The target is a DUF302 domain-containing protein from Gammaproteobacteria. The site is a mostly helical surface with adjoining loops, where lysines and glutamates lie among hydrophobic side chains. The binder is a nanobody (VHH).

Target sequence: MKRTKVNLSVTDSAESLTKSLQEKGFKLFCDIDHQANANGVDLEMPASRVLIFGNPVAGTKLMQVDIAMSLDLPLRIAIVDIDGETLIIHQTSEDYCRNYQVEHHPVLKKVEELFATLVSEI

Starting nanobody: QWQLVESGGGLVQAGGSLRLSCTASGFTVSDVHMGWYRQTAGNEREWVAFIFTDGDTTYADSVKGRFTISRDNAKNTVYLQMNSLKPEDTAVYYCAAEDPKIPFYEHWGQGTPVTVSS

The two are predicted to dock like this:
């Protein structure tokens, strides 16, 4: 997986990513706030959010290569605080090739480019 | 208005060669990811070859070593050179261009039929 440091807080980074995803025609299925969930049961943890997003075209193209990719779809991006720094975390083509029979399908490079673009726009 | 026009298809004997062309209008071919797909009757379109904006190329295993994708920016055209053709390469070949604003959405040409006789 790839980790990238960004200069916004976890909250501001998640809001920026949500806007960028919507502008690119993605549906945001879930925004999971792990810290809020932990606070709801009186536990402490650093800020951690997971955005789950997709569109039917990307998901279908990946599942047509290997239907088992349904386990890792829709796509996910995590925004976490590590030692006061905000990191963006996502899977890479290498991660997908390790678990699935995707055979250098061009959609994987497109997914990597999407993540690079999303991170660059924060 | 984006348009993609394929040409160069036809009938060829096994072992022969064809060069398909995809001429674009309304956009510059080097600014978007471009690809060739093919479709046989009763089946879904399958990717054949792809060229990315950075010039990287990738090929389906069934055509690797026999087909070459390239582009000519001066002619705003993408090519598929198909060598050592086999009867199983018989299909309608489609050119596609990725939408620059909506990831994974593609614009398609009308297709050009290729028949490889045994």
């Amino acid at each position: 997986m790839k980790r990238t440091k960004v200069n916004l807080s976890v909250t501001d980074s998640a809001e920026s990513l949500t806007k960028s995803l919507q502008e690119k025609g993605f549906k945001l299925f879930c925004d999971i706030d792990h810290q809020a969930n932990a606070n709801g049961v009186d536990l402490e943890m650093p800020a951690s959010r997971v955005l789950i997003f997709g569109n039917p075209v990307a998901g279908t193209k990946l599942m047509q290569v290997d239907i088992a990719m349904s386990l890792d779809l829709p796509l996910r991006i995590a925004i976490v605080d590590i030692d006061g720094e905000t990191l963006i975390i996502h899977q890479t083509s290498e991660d997908y090739c390790r678990n699935y029979q995707v055979e250098h399908h061009p959609v994987l490079k497109k997914v990597e480019e999407l993540f690079a673009t999303l991170v660059s726009e924060i | 208005q984006w348009q993609l026009v394929e040409s160069g298809g036809g009938l060829v004997q096994a072992g022969g060669s064809l060069r398909l062309s995809c001429t674009a209008s309304g956009f510059t071919v080097s600014d978007v990811h471009m690809g060739w797909y093919r479709q046989t009757a009763g089946n879904e379109r399958e990717w054949v070859a792809f060229i990315f904006t950075d010039g990287d190329t990738t090929y389906a295993d069934s055509v690797k070593g026999r087909f070459t994708i390239s582009r000519d920016n001066a002619k705003n055209t993408v090519y598929l050179q198909m060598n050592s053709l086999k009867p199983e390469d018989t299909a309608v070949y489609y050119c596609a261009a990725e939408d620059p604003k909506i990831p994974f959405y593609e614009h398609w040409g009308q297709g050009t039929p290729v028949t490889v006789s045994s």

All structures and outcomes are computed rather than measured, and real binding may differ. Numbering is sequential along each chain, not by an antibody scheme. Each candidate carries substitutions in the binder and is compared with the parent sequence, the best design up to that point.

The first candidate carries p.Ile102Tyr in CDR3, where isoleucine only grazes target Lys24. The substitution is predicted to be an improvement and is carried forward. Tyrosine rests against target Lys24 and Gly25, probably because its ring reaches farther, and binder Tyr105 gains contact with target Asn55.

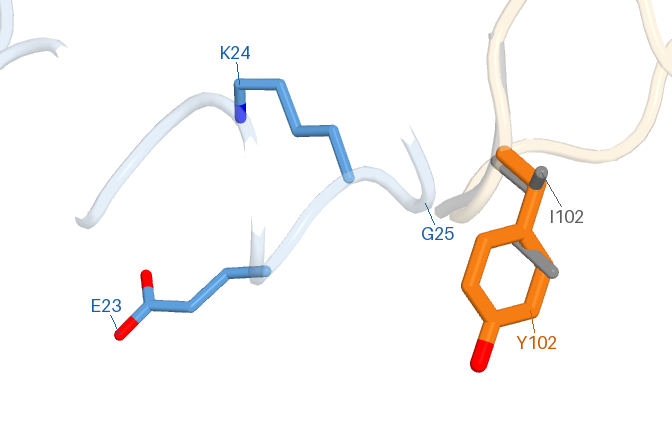
The p.Ile102Tyr substitution, with the old side chain in gray, the new one in orange and target Glu23, Lys24 and Gly25 in blue. Only one of the repeated predictions is pictured each time, with dashes for its possible hydrogen bonds; some don't hold up in repeat predictions, and the text doesn't count them.

The next candidate combines p.His33Ser in CDR1 with p.Tyr105Ala in CDR3. The histidine touches target Lys110 and hydrogen-bonds to Glu113, while the tyrosine lies against target Asn55 and Val57. Together, the substitutions weaken the modelled interaction and are dropped. Serine hardly reaches the old partners, alanine makes no lasting contact, and binder Glu98 loses its salt bridge to target Lys110. Either truncation could be responsible.

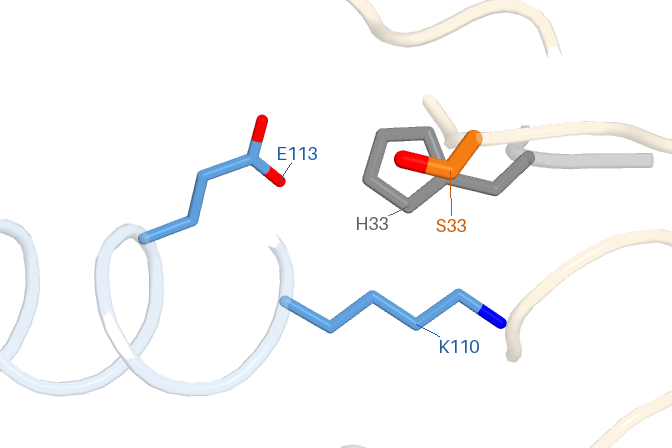
The p.His33Ser substitution beside target Lys110 and Glu113.

In CDR2, p.Asp56Glu lengthens a side chain that forms a salt bridge with target Lys109. Afterward, the binder is expected to roughly match the parent sequence in affinity, so aspartate stays. Glutamate keeps the bridge and adds some packing on the lysine, which suggests that either acid can reach it.

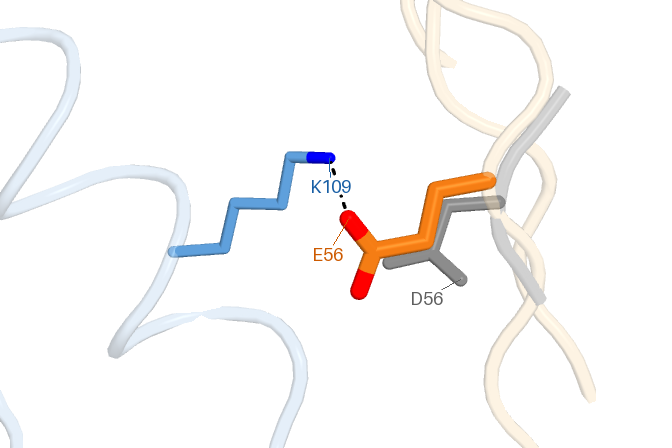
The p.Asp56Glu substitution beside target Lys109.

Also in CDR2, p.Phe52Glu replaces a ring that sits against target Pro106 and Lys109. Predicted binding is sharply down, and phenylalanine is retained. The nanobody can no longer be placed reliably on the target, so new contacts cannot be described. A carboxylate is presumably a poor substitute for a ring covering nonpolar surface.

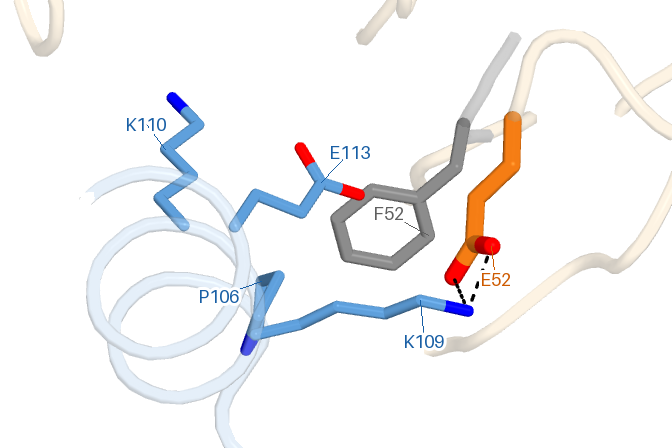
The p.Phe52Glu substitution with target Pro106, Lys109, Lys110 and Glu113.

Another candidate pairs p.Thr58Ile in CDR2 with p.Tyr102Trp in CDR3. Threonine hydrogen-bonds to the backbone of target His104 and touches Pro106, and tyrosine covers target Lys24 and Gly25. The pair is a predicted setback and is discarded. Both new residues only skim the target, and binder Phe50 and Glu98 lose contact with target Lys110. Isoleucine cannot make the hydrogen bond and tryptophan may fit poorly, but their effects are not separated.

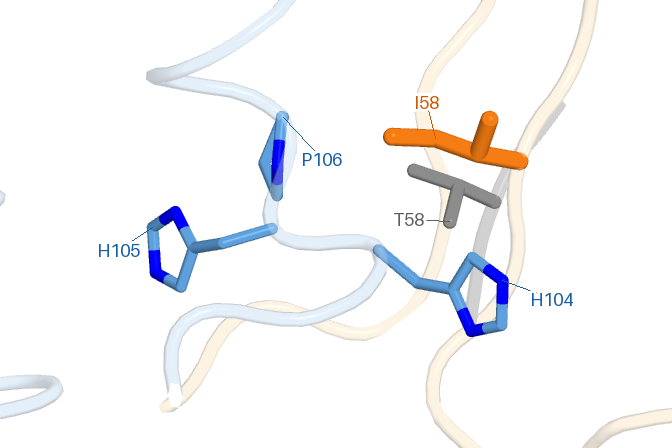
The p.Thr58Ile substitution near target His104, His105 and Pro106.

Within CDR3, p.Pro103Thr is tested with p.Glu106Tyr. Proline lies against target Lys24 and Phe26, and glutamate forms salt bridges with target Lys61 and Lys110. The combination greatly weakens the computed interaction and is not kept. No dependable binding orientation emerges. The loss of proline's restraint on the loop, of the negative charge, or of both may be the cause.

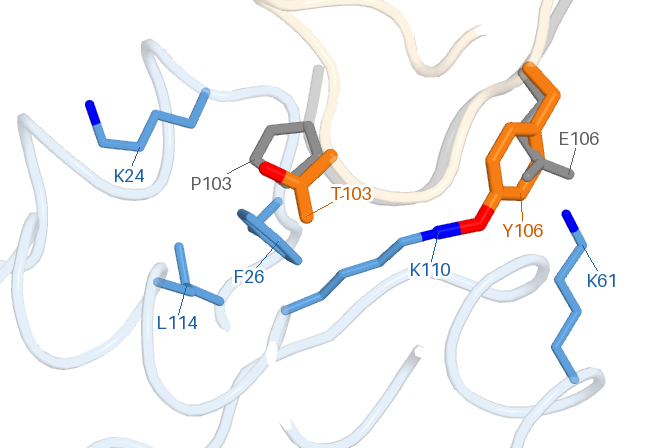
The p.Pro103Thr and p.Glu106Tyr substitutions with target Lys24, Phe26, Lys61, Lys110 and Leu114.

Near the base of CDR3, p.Glu98Asp shortens a residue that meets target Lys110 through packing and a salt bridge. The binder shows a predicted gain in affinity, and this candidate becomes the parent sequence. Aspartate preserves those contacts, while binder Pro103 and Phe104 settle against target Leu114 and the Pro103 backbone hydrogen-bonds to target Asn55. The shorter acid may let the loop seat more closely.

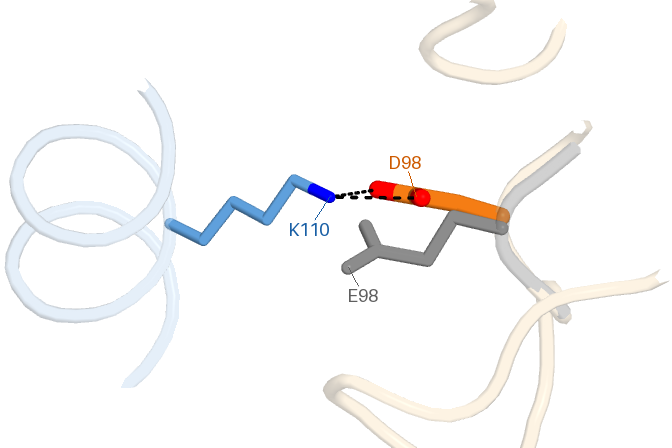
The p.Glu98Asp substitution beside target Lys110.

The CDR3 substitution p.Glu106Phe replaces the acid that pairs with target Lys61 and Lys110. Modelled binding is down, so glutamate remains. Phenylalanine leans on target Lys61 but cannot form the salt bridges, and binder Pro103 loses its hold on target Asn55 and Leu114. A position between lysines appears better served by negative charge than by a ring.

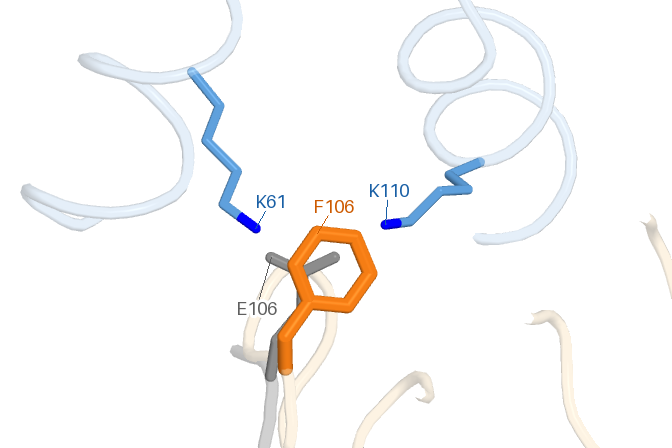
The p.Glu106Phe substitution with target Lys61 and Lys110.

The adjacent substitutions p.Phe104Met and p.Tyr105Ile also fall in CDR3. Phenylalanine nestles among target Phe26, Ala58, Val107, Lys110, Val111 and Leu114, and tyrosine contacts target Asn55 and Val57. The prediction is a setback, and neither is adopted. Methionine misses target Val107 and Leu114, and isoleucine merely brushes target Asn55. The rings probably fill this largely hydrophobic patch better, although their individual contributions are unresolved.

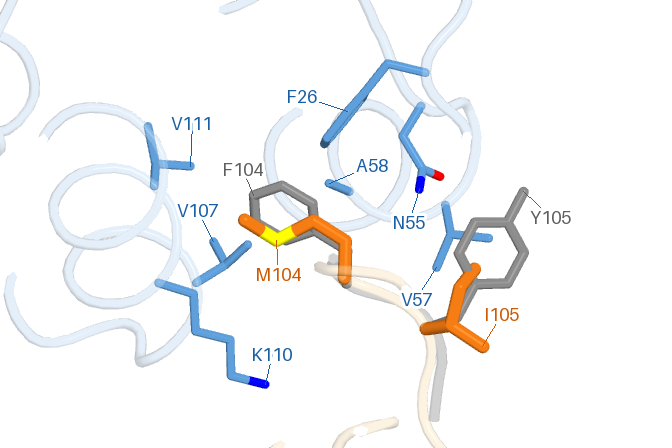
The p.Phe104Met and p.Tyr105Ile substitutions among target Phe26, Asn55, Val57, Ala58, Val107, Lys110 and Val111.

The following candidate joins p.Asp56Ser in CDR2 with p.Lys101Arg in CDR3. Aspartate pairs with target Lys109, whereas the binder's lysine has only glancing contact with target Glu23 and Lys24. The changes weaken the predicted interaction, and the parent sequence stands. Serine trades the salt bridge for a hydrogen bond, arginine remains peripheral, and binder Tyr102 slips off target Lys24 and Gly25. Either the lost charge pair or the disturbed loop could account for this.

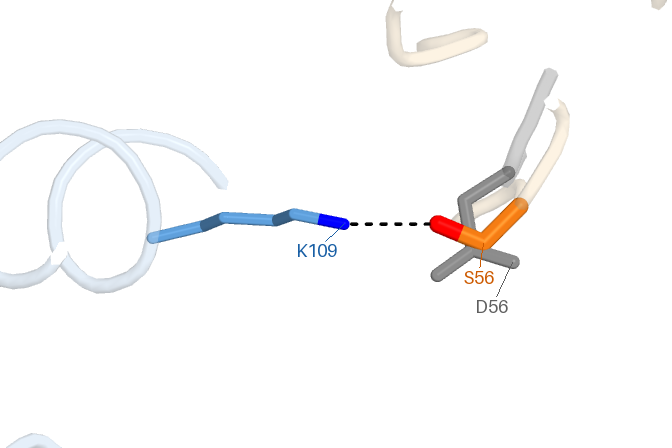
The p.Asp56Ser substitution beside target Lys109.

The substitution p.Asp56Glu recurs, now in a parent sequence containing Asp98, with binder Asp56 still bridging to target Lys109. Computed affinity is about level, and the change is not taken up. Glutamate makes the same salt bridge, again implying that side-chain length matters little between these acids.

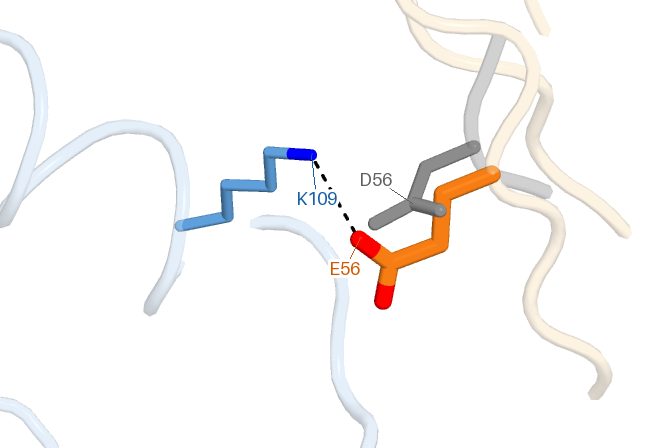
The repeated p.Asp56Glu substitution with target Lys109.

Next, p.Asp31Arg in CDR1 accompanies p.Thr58Phe in CDR2. The aspartate has no persistent target contact, while threonine touches target Pro106 and hydrogen-bonds to the His104 backbone. Predicted binding is up, and both substitutions enter the parent sequence. Phenylalanine gives up the hydrogen bond but spreads across target His104, His105, Pro106 and Lys109, and binder Phe52 gains contact with target Lys110 and Glu113. Arginine stays unengaged. The broader packing is a plausible explanation, but neither substitution is tested alone.

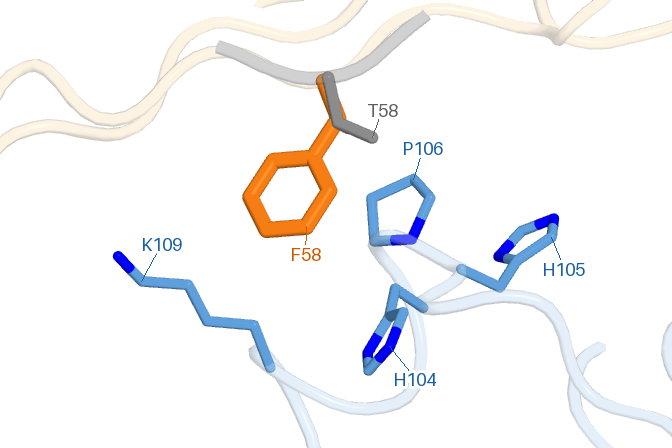
The p.Thr58Phe substitution with target His104, His105, Pro106 and Lys109.

On its own, p.Lys101Arg alters the CDR3 lysine that grazes target Glu23 and Lys24. It weakens the modelled interaction and is set aside. Arginine scarcely meets target Lys24, while binder Tyr102, Pro103 and Phe104 lose contact with target Gly25, Leu114 and Val111, respectively. Since the charge is unchanged, the bulkier guanidinium group may be unsettling the loop.

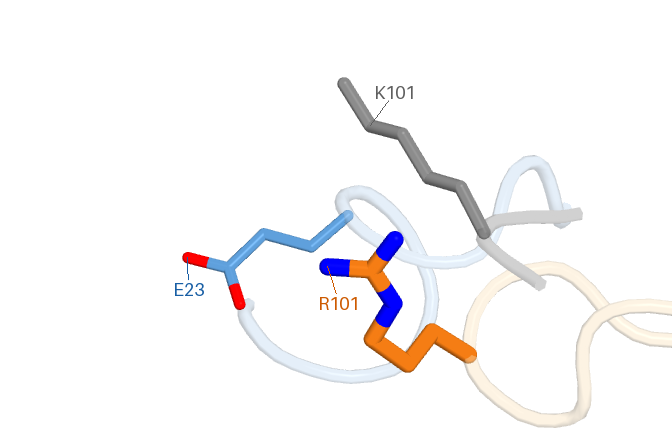
The p.Lys101Arg substitution near target Glu23.

In CDR2, p.Phe52Lys replaces the ring that now covers target Pro106, Lys109, Lys110 and Glu113. The binder shows a large predicted loss in affinity, and phenylalanine stays. Lysine forms a salt bridge with target Glu113, but binder Asp54 and Asp56 lose theirs to target Lys109, and binder Trp47 loses its hydrogen bond to target His105. With both charges faring badly here, the ring's nonpolar packing seems to be what matters.

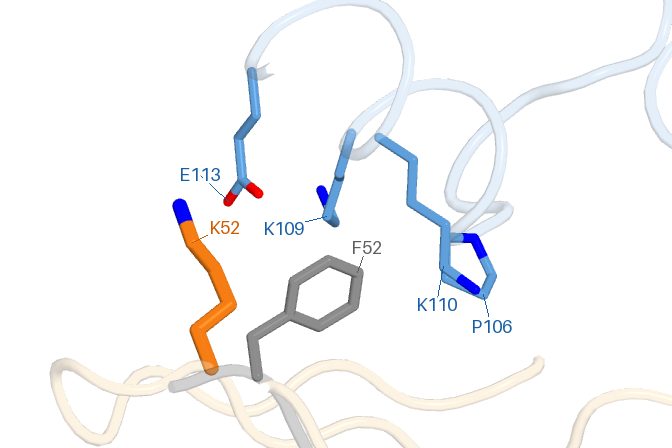
The p.Phe52Lys substitution with target Pro106, Lys109, Lys110 and Glu113.

Nearby, p.Asp54Leu changes a CDR2 residue that forms a salt bridge with target Lys109. Computed binding is down, and aspartate is retained. Leucine finds no stable contact, and binder Phe58 draws away from target His104 and His105. The lost charge pair is the likely cause, as no packing replaces it.

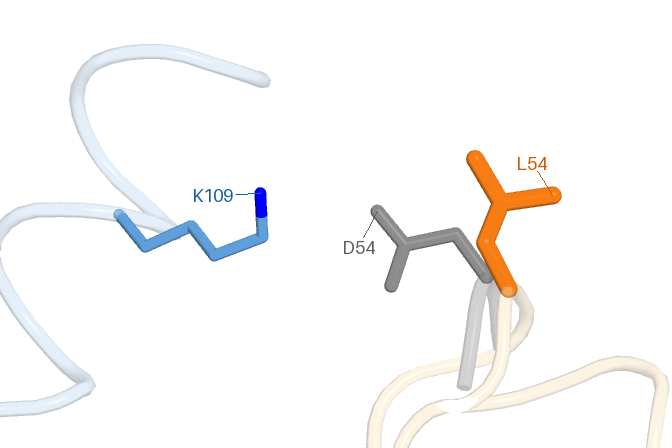
The p.Asp54Leu substitution near target Lys109.

In CDR3, p.Lys101Asp reverses the charge of the residue that skims target Glu23 and Lys24. The change is predicted to be a wash, so lysine is kept. Aspartate touches the same residues just as lightly, suggesting that charge counts for little at this edge of the interface.

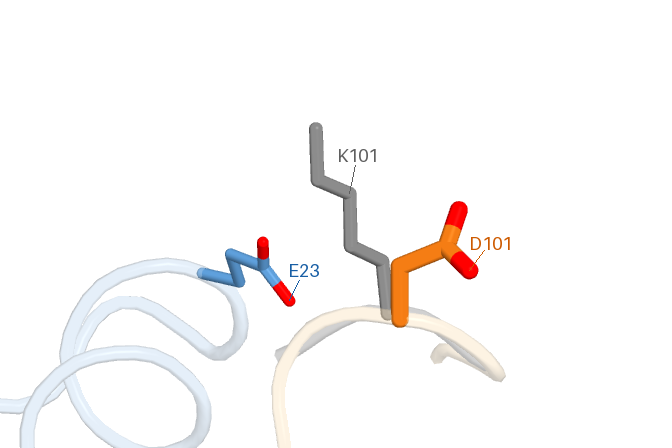
The p.Lys101Asp substitution near target Glu23.

The best design overall carries p.Asp31Arg, p.Thr58Phe, p.Glu98Asp and p.Ile102Tyr. It is predicted to be far better than the starting nanobody, and its interface is modelled with confidence.

Final sequence: QWQLVESGGGLVQAGGSLRLSCTASGFTVSRVHMGWYRQTAGNEREWVAFIFTDGDTFYADSVKGRFTISRDNAKNTVYLQMNSLKPEDTAVYYCAADDPKYPFYEHWGQGTPVTVSS

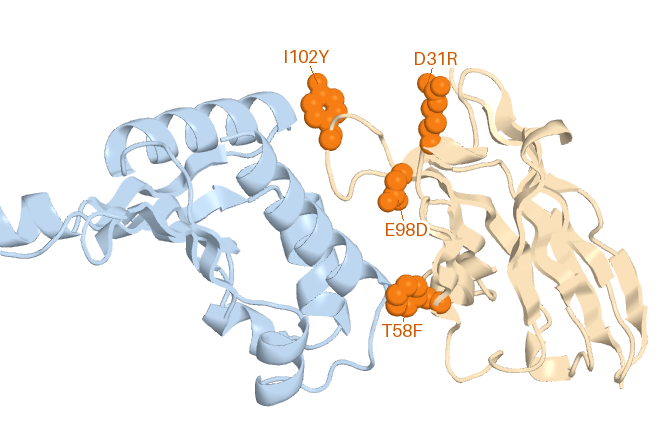
The whole final complex, with the target in pale blue, the binder in pale orange and side chains that differ from the start as orange spheres.

The predictions favor a binder that lays rings on the target's nonpolar surfaces and sets acids beside its lysines. In CDR2, this means Phe52, and probably Phe58, around target Pro106, supported by binder Trp47 and Phe50. In CDR3, it means Tyr102 against target Lys24 and Gly25, with binder Pro103, Phe104 and Tyr105 covering the patch around target Phe26, Val57 and Leu114. The favored acids are binder Asp54 and either aspartate or glutamate at position 56 for target Lys109, the short binder Asp98 for target Lys110, and binder Glu106 between target Lys61 and Lys110. Binder His33 adds a hydrogen bond to target Glu113.

The predictions most strongly disfavor a charge at binder position 52 and the joint replacement of Pro103 and Glu106. They also argue against hydrophobic residues in place of the binder's acids at 54 and 106, arginine at 101, and paired changes that remove its Tyr105 ring along with His33 or Phe104.